# Reading a nanobody interface on the penicillinase repressor

A cysteine in a loop of the penicillinase repressor offers its backbone as a hydrogen-bond partner to a nanobody, and the surface around it is the site studied here. Every structure and outcome below is a model's prediction, plausible but not verified by measurement.

Target sequence: MNTEHPRYFRLTKSENEIMELMWKEGHPLSRSEIIELTPERTWKPSSIHILLNSMLEKNAIEVAGFVQSTKNYARTFVPCVSSDAYAIMQIKSSPTFSQKSVPSLLTALVEEVTELDILGQLEDIIKTRKKEL

Starting nanobody: DVQLVESGGGLVQPGGSLRLSCAASGFTFGLYTMGWFRQAPGKEREFIGSIYPGVGNTFYAVSEKGRFTISRDNSKNTLYLQMNSLRPEDTAVYYCAANSNVFRVNEYDYWGQGTLVTVSS

Here is the predicted structure of the unmutated complex.
């Protein structure tokens, strides 16, 4: 199995809670903001630096900025992938996934779609891919 | 070929509003993360914000604090930047950008030529 780049990653439950917050908030977050904005968190606040370091090592997040105050440095963090990209990453990293899985997965997803313009976008995606071969 | 063409720039008074457009072609617009950047004279190019494909979640630089709104119309292959409460320091060339990497959100490979926004009395 080729483990080189690009690498897929899997988030633990606690890491996923943090990523979901970052996707929801739509701006860079500091360590303290992550704690403040997750009052229903399932992880201890004292674990935040371990969680963020793990997510950095996985390339799930990156440092977006560095804010220097008179007494403290506060790094801010952003996701490296979108929520949809992460979801697809989990599907494609499954040992049972192959391109022959795609029609059944697409059928299940399309059943949830009621807006015609979204169906039109799907047609365009397929047409464009066929032209690329 | 990928092409991004910004429009809607011009002269505006402080406190005014302006809406920029970016017409896109040469790729399936709805699949790409799109972003807005700006570059003031003598300054480095600055990230403003981005809008993801799919649901269309947005992501903004901290400094923009609700004055700017990014949107997209996939049926028209057009990206928008609504700018409100404009200040002289918003004077810059504004660039539309497209991310060619479907899994990474900060890798912008395609750029427009820019549209000038001047905020002055």
């Amino acid at each position: 199995m080729n483990t080189e780049h690009p690498r897929y990653f899997r988030l633990t439950k606690s890491e996923n809670e943090i990523m979901e917050l970052m996707w929801k908030e739509g701006h860079p977050l500091s360590r303290s903001e992550i704690i403040e904005l997750t009052p229903e968190r399932t992880w201890k606040p004292s674990s935040i630096h371990i969680l963020l370091n793990s997510m950095l090592e996985k390339n799930a997040i990156e440092v977006a900025g560095f804010v220097q105050s008179t007494k403290n440095y506060a790094r801010t963090f952003v996701p490296c992938v979108s929520s949809d990209a992460y979801a697809i990453m989990q599907i494609k990293s499954s040992p049972t996934f192959s391109q022959k899985s795609v029609p059944s997965l697409l059928t299940a997803l399309v059943e949830e779609v009621t807006e015609l313009d979204i169906l039109g976008q799907l047609e365009d995606i397929i047409k464009t891919r066929k032209k690329e071969l | 070929d990928v092409q991004l063409v910004e429009s809607g720039g011009g002269l505006v008074q402080p406190g005014g509003s302006l809406r920029l457009s970016c017409a896109a072609s040469g790729f399936t617009f709805g699949l790409y993360t799109m972003g807005w950047f700006r570059q003031a004279p003598g300054k480095e190019r600055e990230f403003i914000g981005s809008i993801y494909p799919g649901v269309g979640n947005t992501f903004y630089a901290v400094s923009e604090k609700g004055r700017f709104t990014i949107s997209r119309d996939n049926s028209k292959n057009t990206l928008y930047l609504q700018m409100n409460s404009l200040r002289p320091e918003d004077t810059a060339v504004y660039y539309c950008a497209a991310n060619s990497n479907v899994f990474r959100v900060n890798e912008y490979d395609y750029w427009g030529q820019g549209t000038l926004v001047t905020v002055s009395s």

Residues are numbered sequentially along each chain, not by an antibody scheme. The cysteine is target Cys80, and its partner is binder Val105 in CDR3, next to Asn106, which hydrogen-bonds to target Glu62. In CDR2, binder Phe59 rests against target Gly26, His27, Pro28, Val78 and Pro79. In CDR1, binder Leu31 meets target Ile125.

Each round is compared with the working design, the best variant up to that point.

## CDR2 and CDR3 beside target Asp84 and Ala85

Round 1. Categorise P53R with N57V, both in CDR2: is the pair predicted to be affinity-enhancing, affinity-reducing or affinity-neutral?

Result: Strongly affinity-reducing, by prediction. Binder Pro53 only grazes target Asp84, as binder Asn57 does target Trp23. The variant cannot be placed reliably on the target, so there are no new contacts to explain the loss or to single out either substitution.

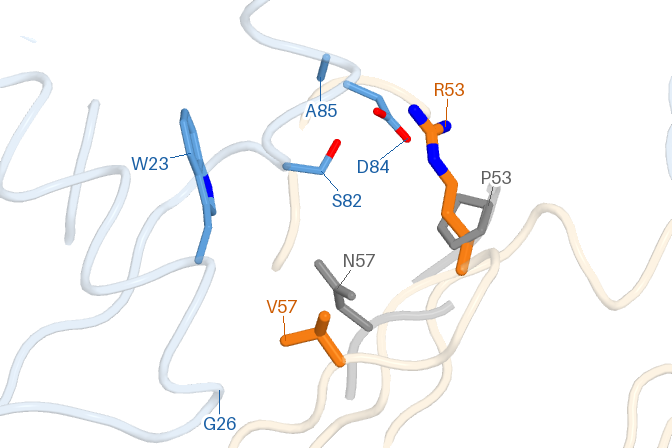
P53R and N57V near target Trp23, Ser82 and Asp84, with old side chains gray, new ones orange and target residues blue. Each close-up shows one of several predicted models, with close polar atoms joined by dashes; some don't hold up in repeat predictions, and the text doesn't count them.

Round 2. What is V102I, in CDR3, likely to do to binding?

Result: It is predicted to enhance it. Binder Val102 hardly reaches target Ala85, whereas isoleucine, one carbon larger, settles against this helical residue and probably fills a small hydrophobic gap. Binder Asn106 also gains packing with target Glu62 and a hydrogen bond to the backbone of target Pro79. V102I joins the working design.

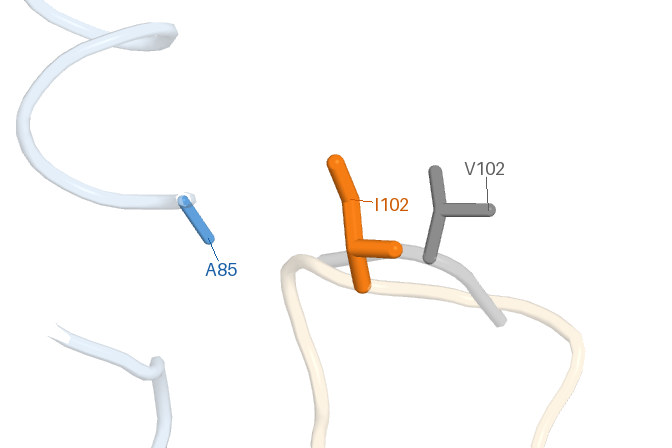
V102I beside target Ala85.

Round 3. In the model, do V55K in CDR2 and I102N in CDR3 tighten or loosen the complex?

Result: They loosen the modelled complex greatly. Binder Asn102 merely brushes target Ser82 and Ala85, and Asn106 loses its recent gains, although Val105 adds packing with target Ser82. Binder Lys55 skims target Ser83 and Asp84, where valine has no lasting contact. A polar amide is plausibly a poor partner for alanine's methyl group, but the lysine may share the blame.

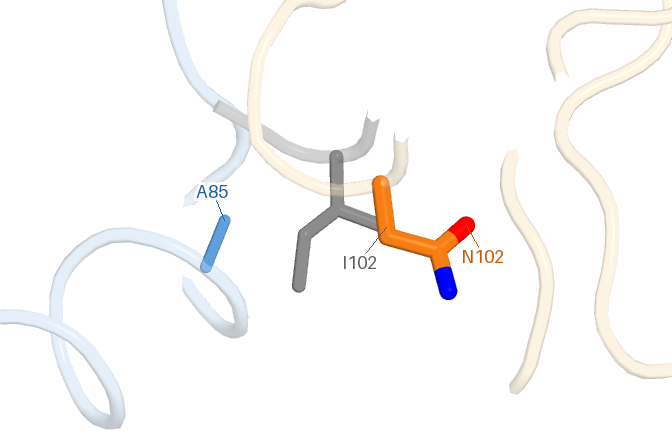
I102N beside target Ala85.

Round 4. Is the CDR2 variant G54L expected to be a stronger or weaker binder than the working design?

Result: Weaker, in the model. Leucine lies against target Asp84, which glycine scarcely touches. More contact need not help: a hydrocarbon side chain may shield the carboxylate from water, or the loop may need glycine's flexibility.

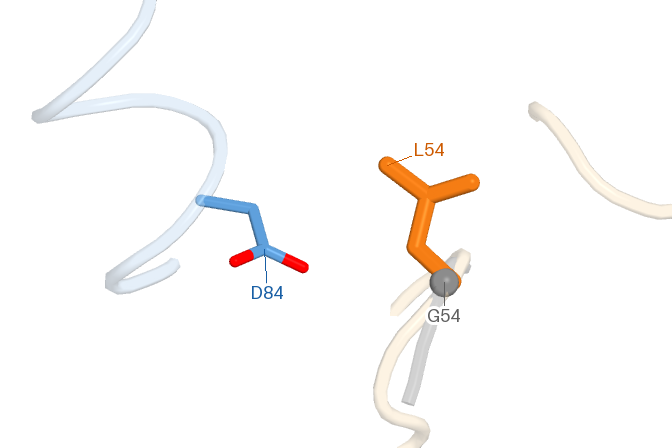
G54L beside target Asp84.

## The target's loops, strands and outer helix

Round 5. Evaluate Y52T in CDR2 with R104K in CDR3: is the predicted binder better, worse or equivalent?

Result: A worse binder, as computed. Binder Tyr52 leans on target Ser82, but the shorter threonine makes no lasting contact. Binder Arg104 lies against target Pro6 and forms a salt bridge with Glu62, while lysine only grazes target Cys80. Binder Asn106 also loses its round 2 gains. Keeping the positive charge does not preserve the bridge here, though the cost cannot be divided between the substitutions.

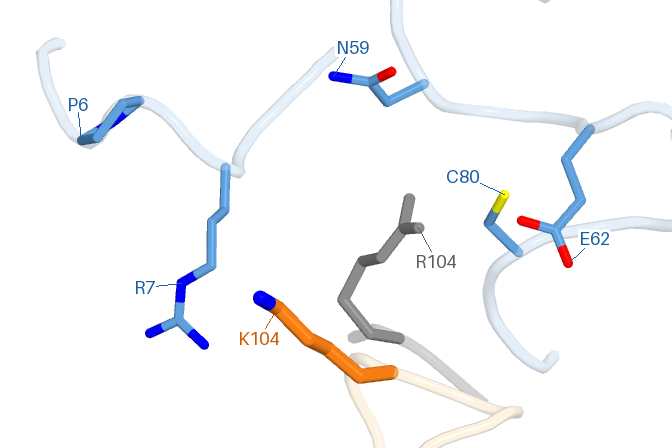
R104K with target Pro6, Glu62 and Cys80.

Round 6. How does the model categorise L31F in CDR1 with F59H in CDR2: affinity-enhancing, affinity-reducing or affinity-neutral?

Result: Sharply affinity-reducing in the prediction. No dependable bound arrangement emerges. Histidine is more polar than phenylalanine and may suit target Pro28, Val78 and Pro79 poorly, while a rigid ring at binder position 31 may fit badly against target Ile125. Either or both could be responsible.

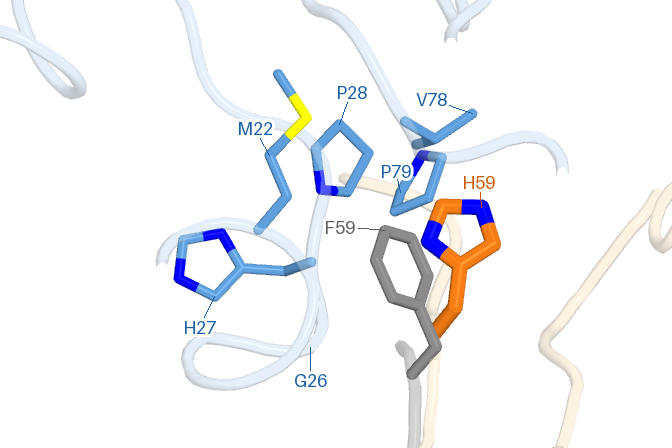
F59H with target Gly26, His27, Pro28, Val78 and Pro79.

Round 7. What are F59S in CDR2 and F103Y in CDR3 likely to do to binding?

Result: They are expected to diminish it. Binder Ser59 retains only a light touch on target Gly26 and His27, giving up the ring's broad footprint. Binder Phe103 sits against target Pro6, Tyr8, Ala85 and Met89, whereas tyrosine meets His5, Pro6 and Met89 and hydrogen-bonds to Lys92. The new bond apparently does not repay the nonpolar packing lost across both positions.

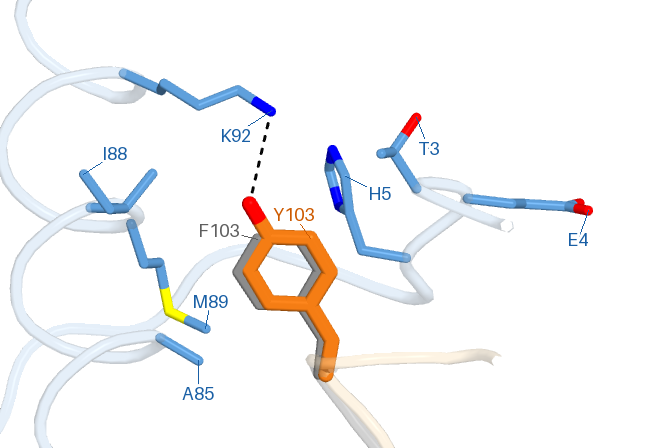
F103Y with target His5, Ala85, Met89 and Lys92.

Round 8. Do L31Q in CDR1 and I102S in CDR3 tighten or loosen the computed complex?

Result: They loosen the computed complex severely. The model finds no trustworthy placement. Both substitutions put polar groups where hydrophobic side chains meet target Ile125 and Ala85, a likely cause, though neither is tested alone.

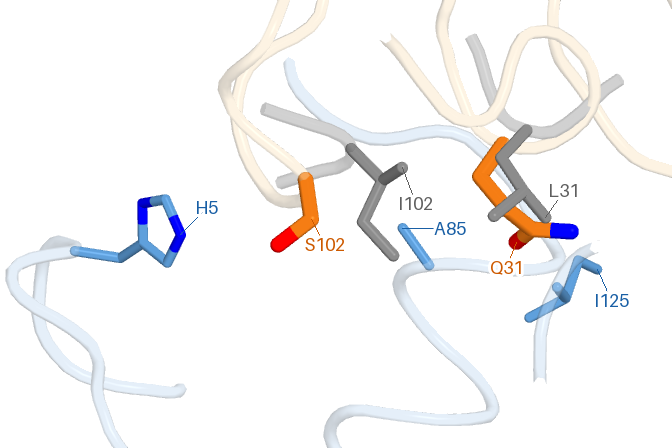
I102S and L31Q with target His5, Ala85 and Ile125.

Round 9. Is the CDR3 variant R104W predicted to bind more strongly or more weakly than the working design?

Result: More weakly, by prediction. Tryptophan spreads over target Pro6, Phe9, Cys80 and Val81, and binder Phe103 and Val105 pick up target Ile88 and Ser82, respectively. However, the salt bridge to target Glu62 disappears, as does the packing of binder Ile102 on Ala85 and of binder Asn106 on Glu62. The bulky ring seems to gain surface by unsettling its neighbours.

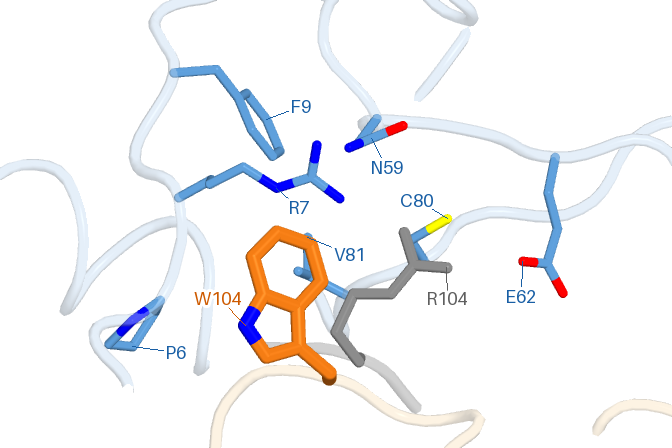
R104W with target Pro6, Phe9, Glu62, Cys80 and Val81.

## The helical surfaces and the target's N-terminal segment

Round 10. Evaluate G30L in CDR1 with P53A in CDR2: better binder, worse binder or equivalent in the model?

Result: A better binder in the model. Binder Gly30 has no lasting contact, but leucine reaches target Gln121 and Ile125, extending the patch beside binder Leu31. Ala53 gives up proline's faint touch on target Asp84. The added helix packing is the visible explanation, although alanine could help by changing the shape of CDR2. Both substitutions are carried forward.

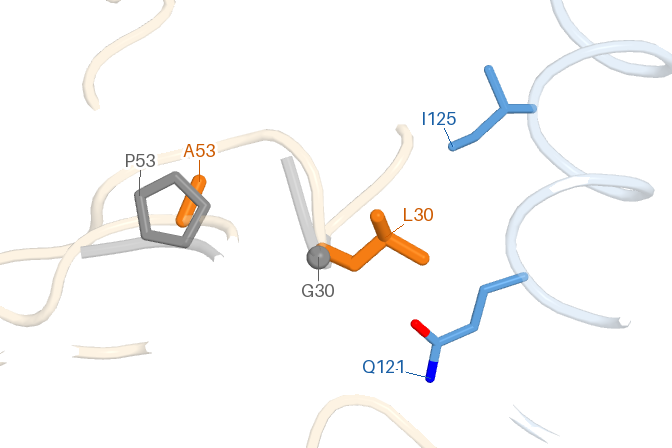
G30L and P53A, with target Gln121 and Ile125.

Round 11. Categorise the expected effect of Y52I in CDR2 with F103M in CDR3: affinity-enhancing, affinity-reducing or affinity-neutral?

Result: Affinity-reducing, as modelled. Binder Ile52 only skims target Ser82, where tyrosine makes full contact. Binder Met103 keeps target Ala85, Ile88 and Met89 but lets go of Pro6 and Tyr8, and binder Ile102 slips off Ala85. Phenylalanine may be better at spanning the helix and the N-terminal segment, but either missing ring could matter.

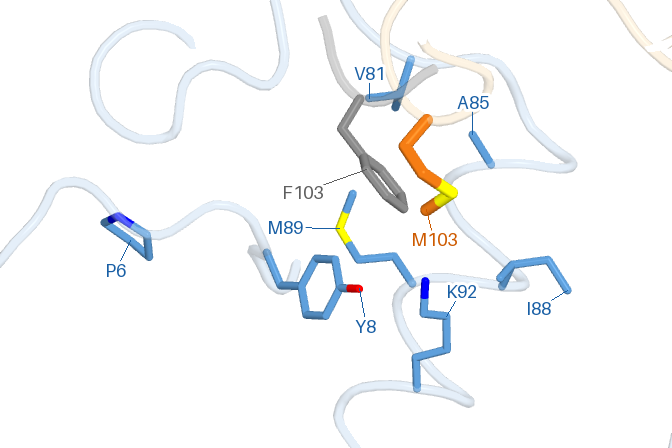
F103M with target Pro6, Tyr8, Ala85, Ile88 and Met89.

Round 12. What are V55D in CDR2 and N101D in CDR3 likely to do to binding?

Result: They are predicted to enhance it. Binder Asn101 just brushes target Asn2 and Glu4, whereas aspartate lies against target Arg7 and forms a salt bridge. Binder Arg104 now also rests on Arg7, and Phe103 leaves target Pro6. Binder Asp55, replacing a valine with no lasting contact, brings a like charge near target Asp84. The new bridge plausibly outweighs that repulsion, though the effects are not separated. Both substitutions enter the working design.

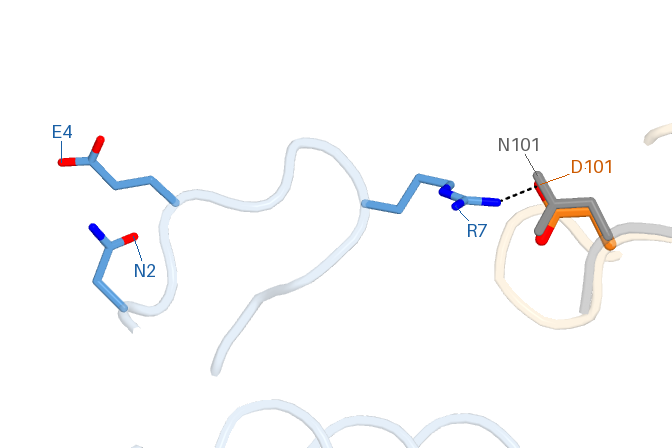
N101D with target Asn2, Glu4 and Arg7.

## Target Arg7 and the wider binding face

Round 13. In the model, does R104L in CDR3 tighten or loosen the complex?

Result: It loosens the modelled complex greatly. Leucine contacts target His5 instead of Arg7. As with tryptophan, binder Phe103 and Val105 gain target Ile88 and Ser82, while binder Ile102 loses Ala85. Arginine's long, polar-tipped side chain may hold CDR3 in a favourable shape, though these contacts do not fully explain the size of the drop.

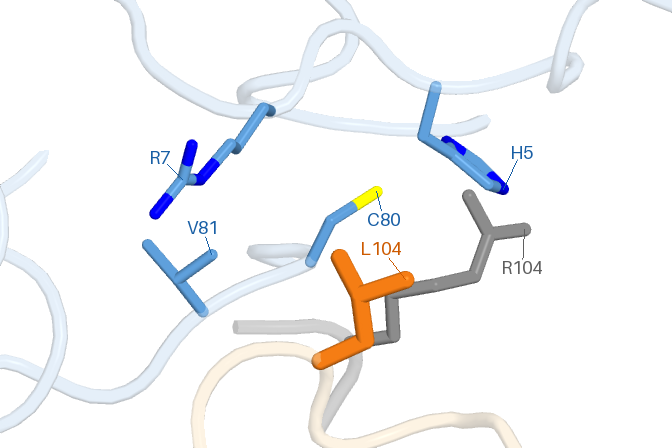
R104L with target His5, Arg7, Cys80 and Val81.

Round 14. With L31W in CDR1 and R104M in CDR3, is the expected binding stronger or weaker than the working design's?

Result: Much weaker, by prediction. The variant has no reliable docked position. Tryptophan may be too large for leucine's place against target Ile125, and methionine, replacing the arginine beside target Arg7, is flexible but lacks the charged tip. Their separate costs are unknown.

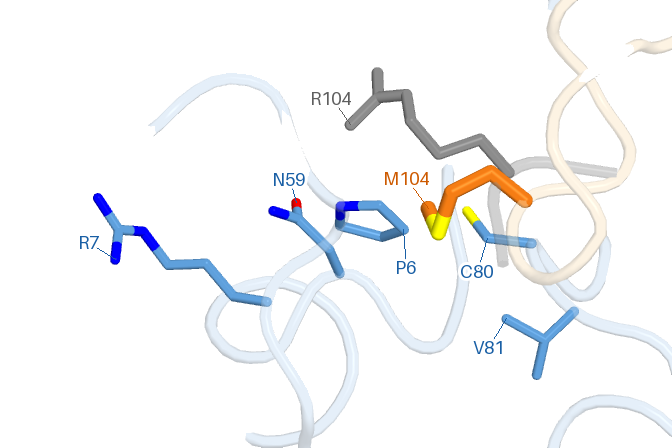
R104M with target Pro6, Arg7, Cys80 and Val81.

Round 15. Evaluate Y52M in CDR2: is the computed binder better, worse or equivalent?

Result: A worse binder, as computed. Methionine makes only glancing contact with target Ser82, and binder Arg104 loses its hold on target Arg7. Threonine and isoleucine also fail to reproduce tyrosine's packing, and this single substitution suggests that the ring's reach and flat shape matter in their own right.

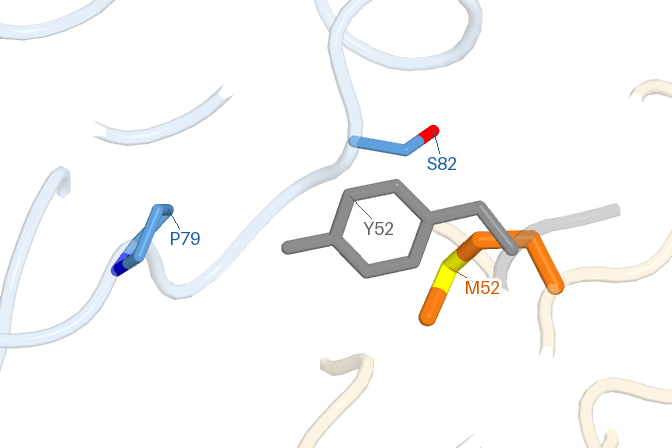
Y52M with target Pro79 and Ser82.

Round 16. Categorise F59Q in CDR2 with R104F in CDR3: affinity-enhancing, affinity-reducing or affinity-neutral in the prediction?

Result: Strongly affinity-reducing in the prediction. Binder Gln59 hydrogen-bonds to the backbones of target Met22 and His27 and keeps Gly26, but abandons Pro28, Val78 and Pro79. Binder Phe104 trades target Arg7 for Pro6, Cys80 and Val81. Binder Phe103 adds target Pro6, Ile88 and Lys92, while Ile102 again loses target Ala85. The new contacts apparently cannot make up for an uncovered nonpolar patch together with a shifted CDR3.

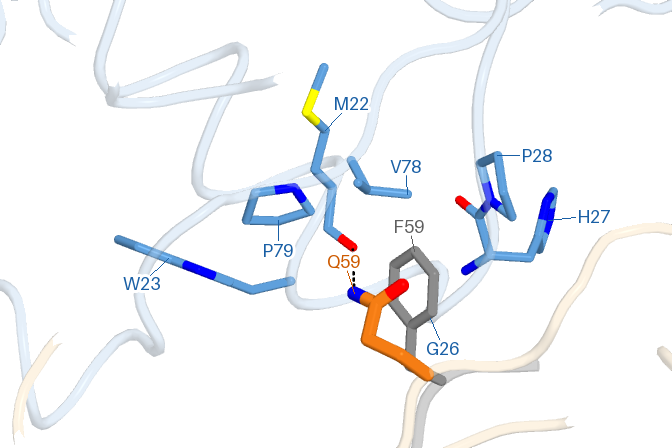
F59Q with target Met22, Gly26, His27, Pro28, Val78 and Pro79.

## The whole interface

The highest-ranked variant is the working design from round 12, carrying G30L, P53A, V55D, N101D and V102I. It is predicted to bind far better than the start, with moderate confidence in the modelled interface.

Final sequence: DVQLVESGGGLVQPGGSLRLSCAASGFTFLLYTMGWFRQAPGKEREFIGSIYAGDGNTFYAVSEKGRFTISRDNSKNTLYLQMNSLRPEDTAVYYCAANSDIFRVNEYDYWGQGTLVTVSS

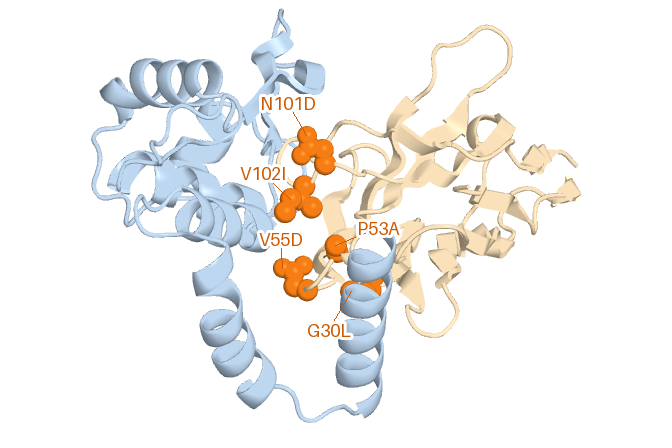
The final complex, with the target pale blue, the binder pale orange and side chains that differ from the start as orange spheres.

Along the target's helices, the predictions favor hydrophobic binder residues: leucines at 30 and 31 against Gln121 and Ile125, isoleucine at 102 against Ala85 and Ile88, and phenylalanine at 103 linking Ala85 and Met89 to Arg7 and Tyr8. In CDR2 they favor aromatic rings, with Tyr52 on target Ser82 and Phe59 across target Pro28, Val78 and Pro79.

At target Arg7, they favor aspartate at binder position 101 and arginine at 104. Hydrogen bonds complete the interface, from the backbones of binder Tyr60 and Val105 to target Gly26 and Cys80, and from binder Asn106 to target Glu62 and Pro79.

The predictions disfavor polar replacements at binder positions 31, 59 and 102, aromatic bulk at 31, leucine at 54, and every tested replacement of Tyr52, Phe103 or Arg104. The evidence is most direct for positions 52, 54, 102 and 104, where substitutions are tested alone.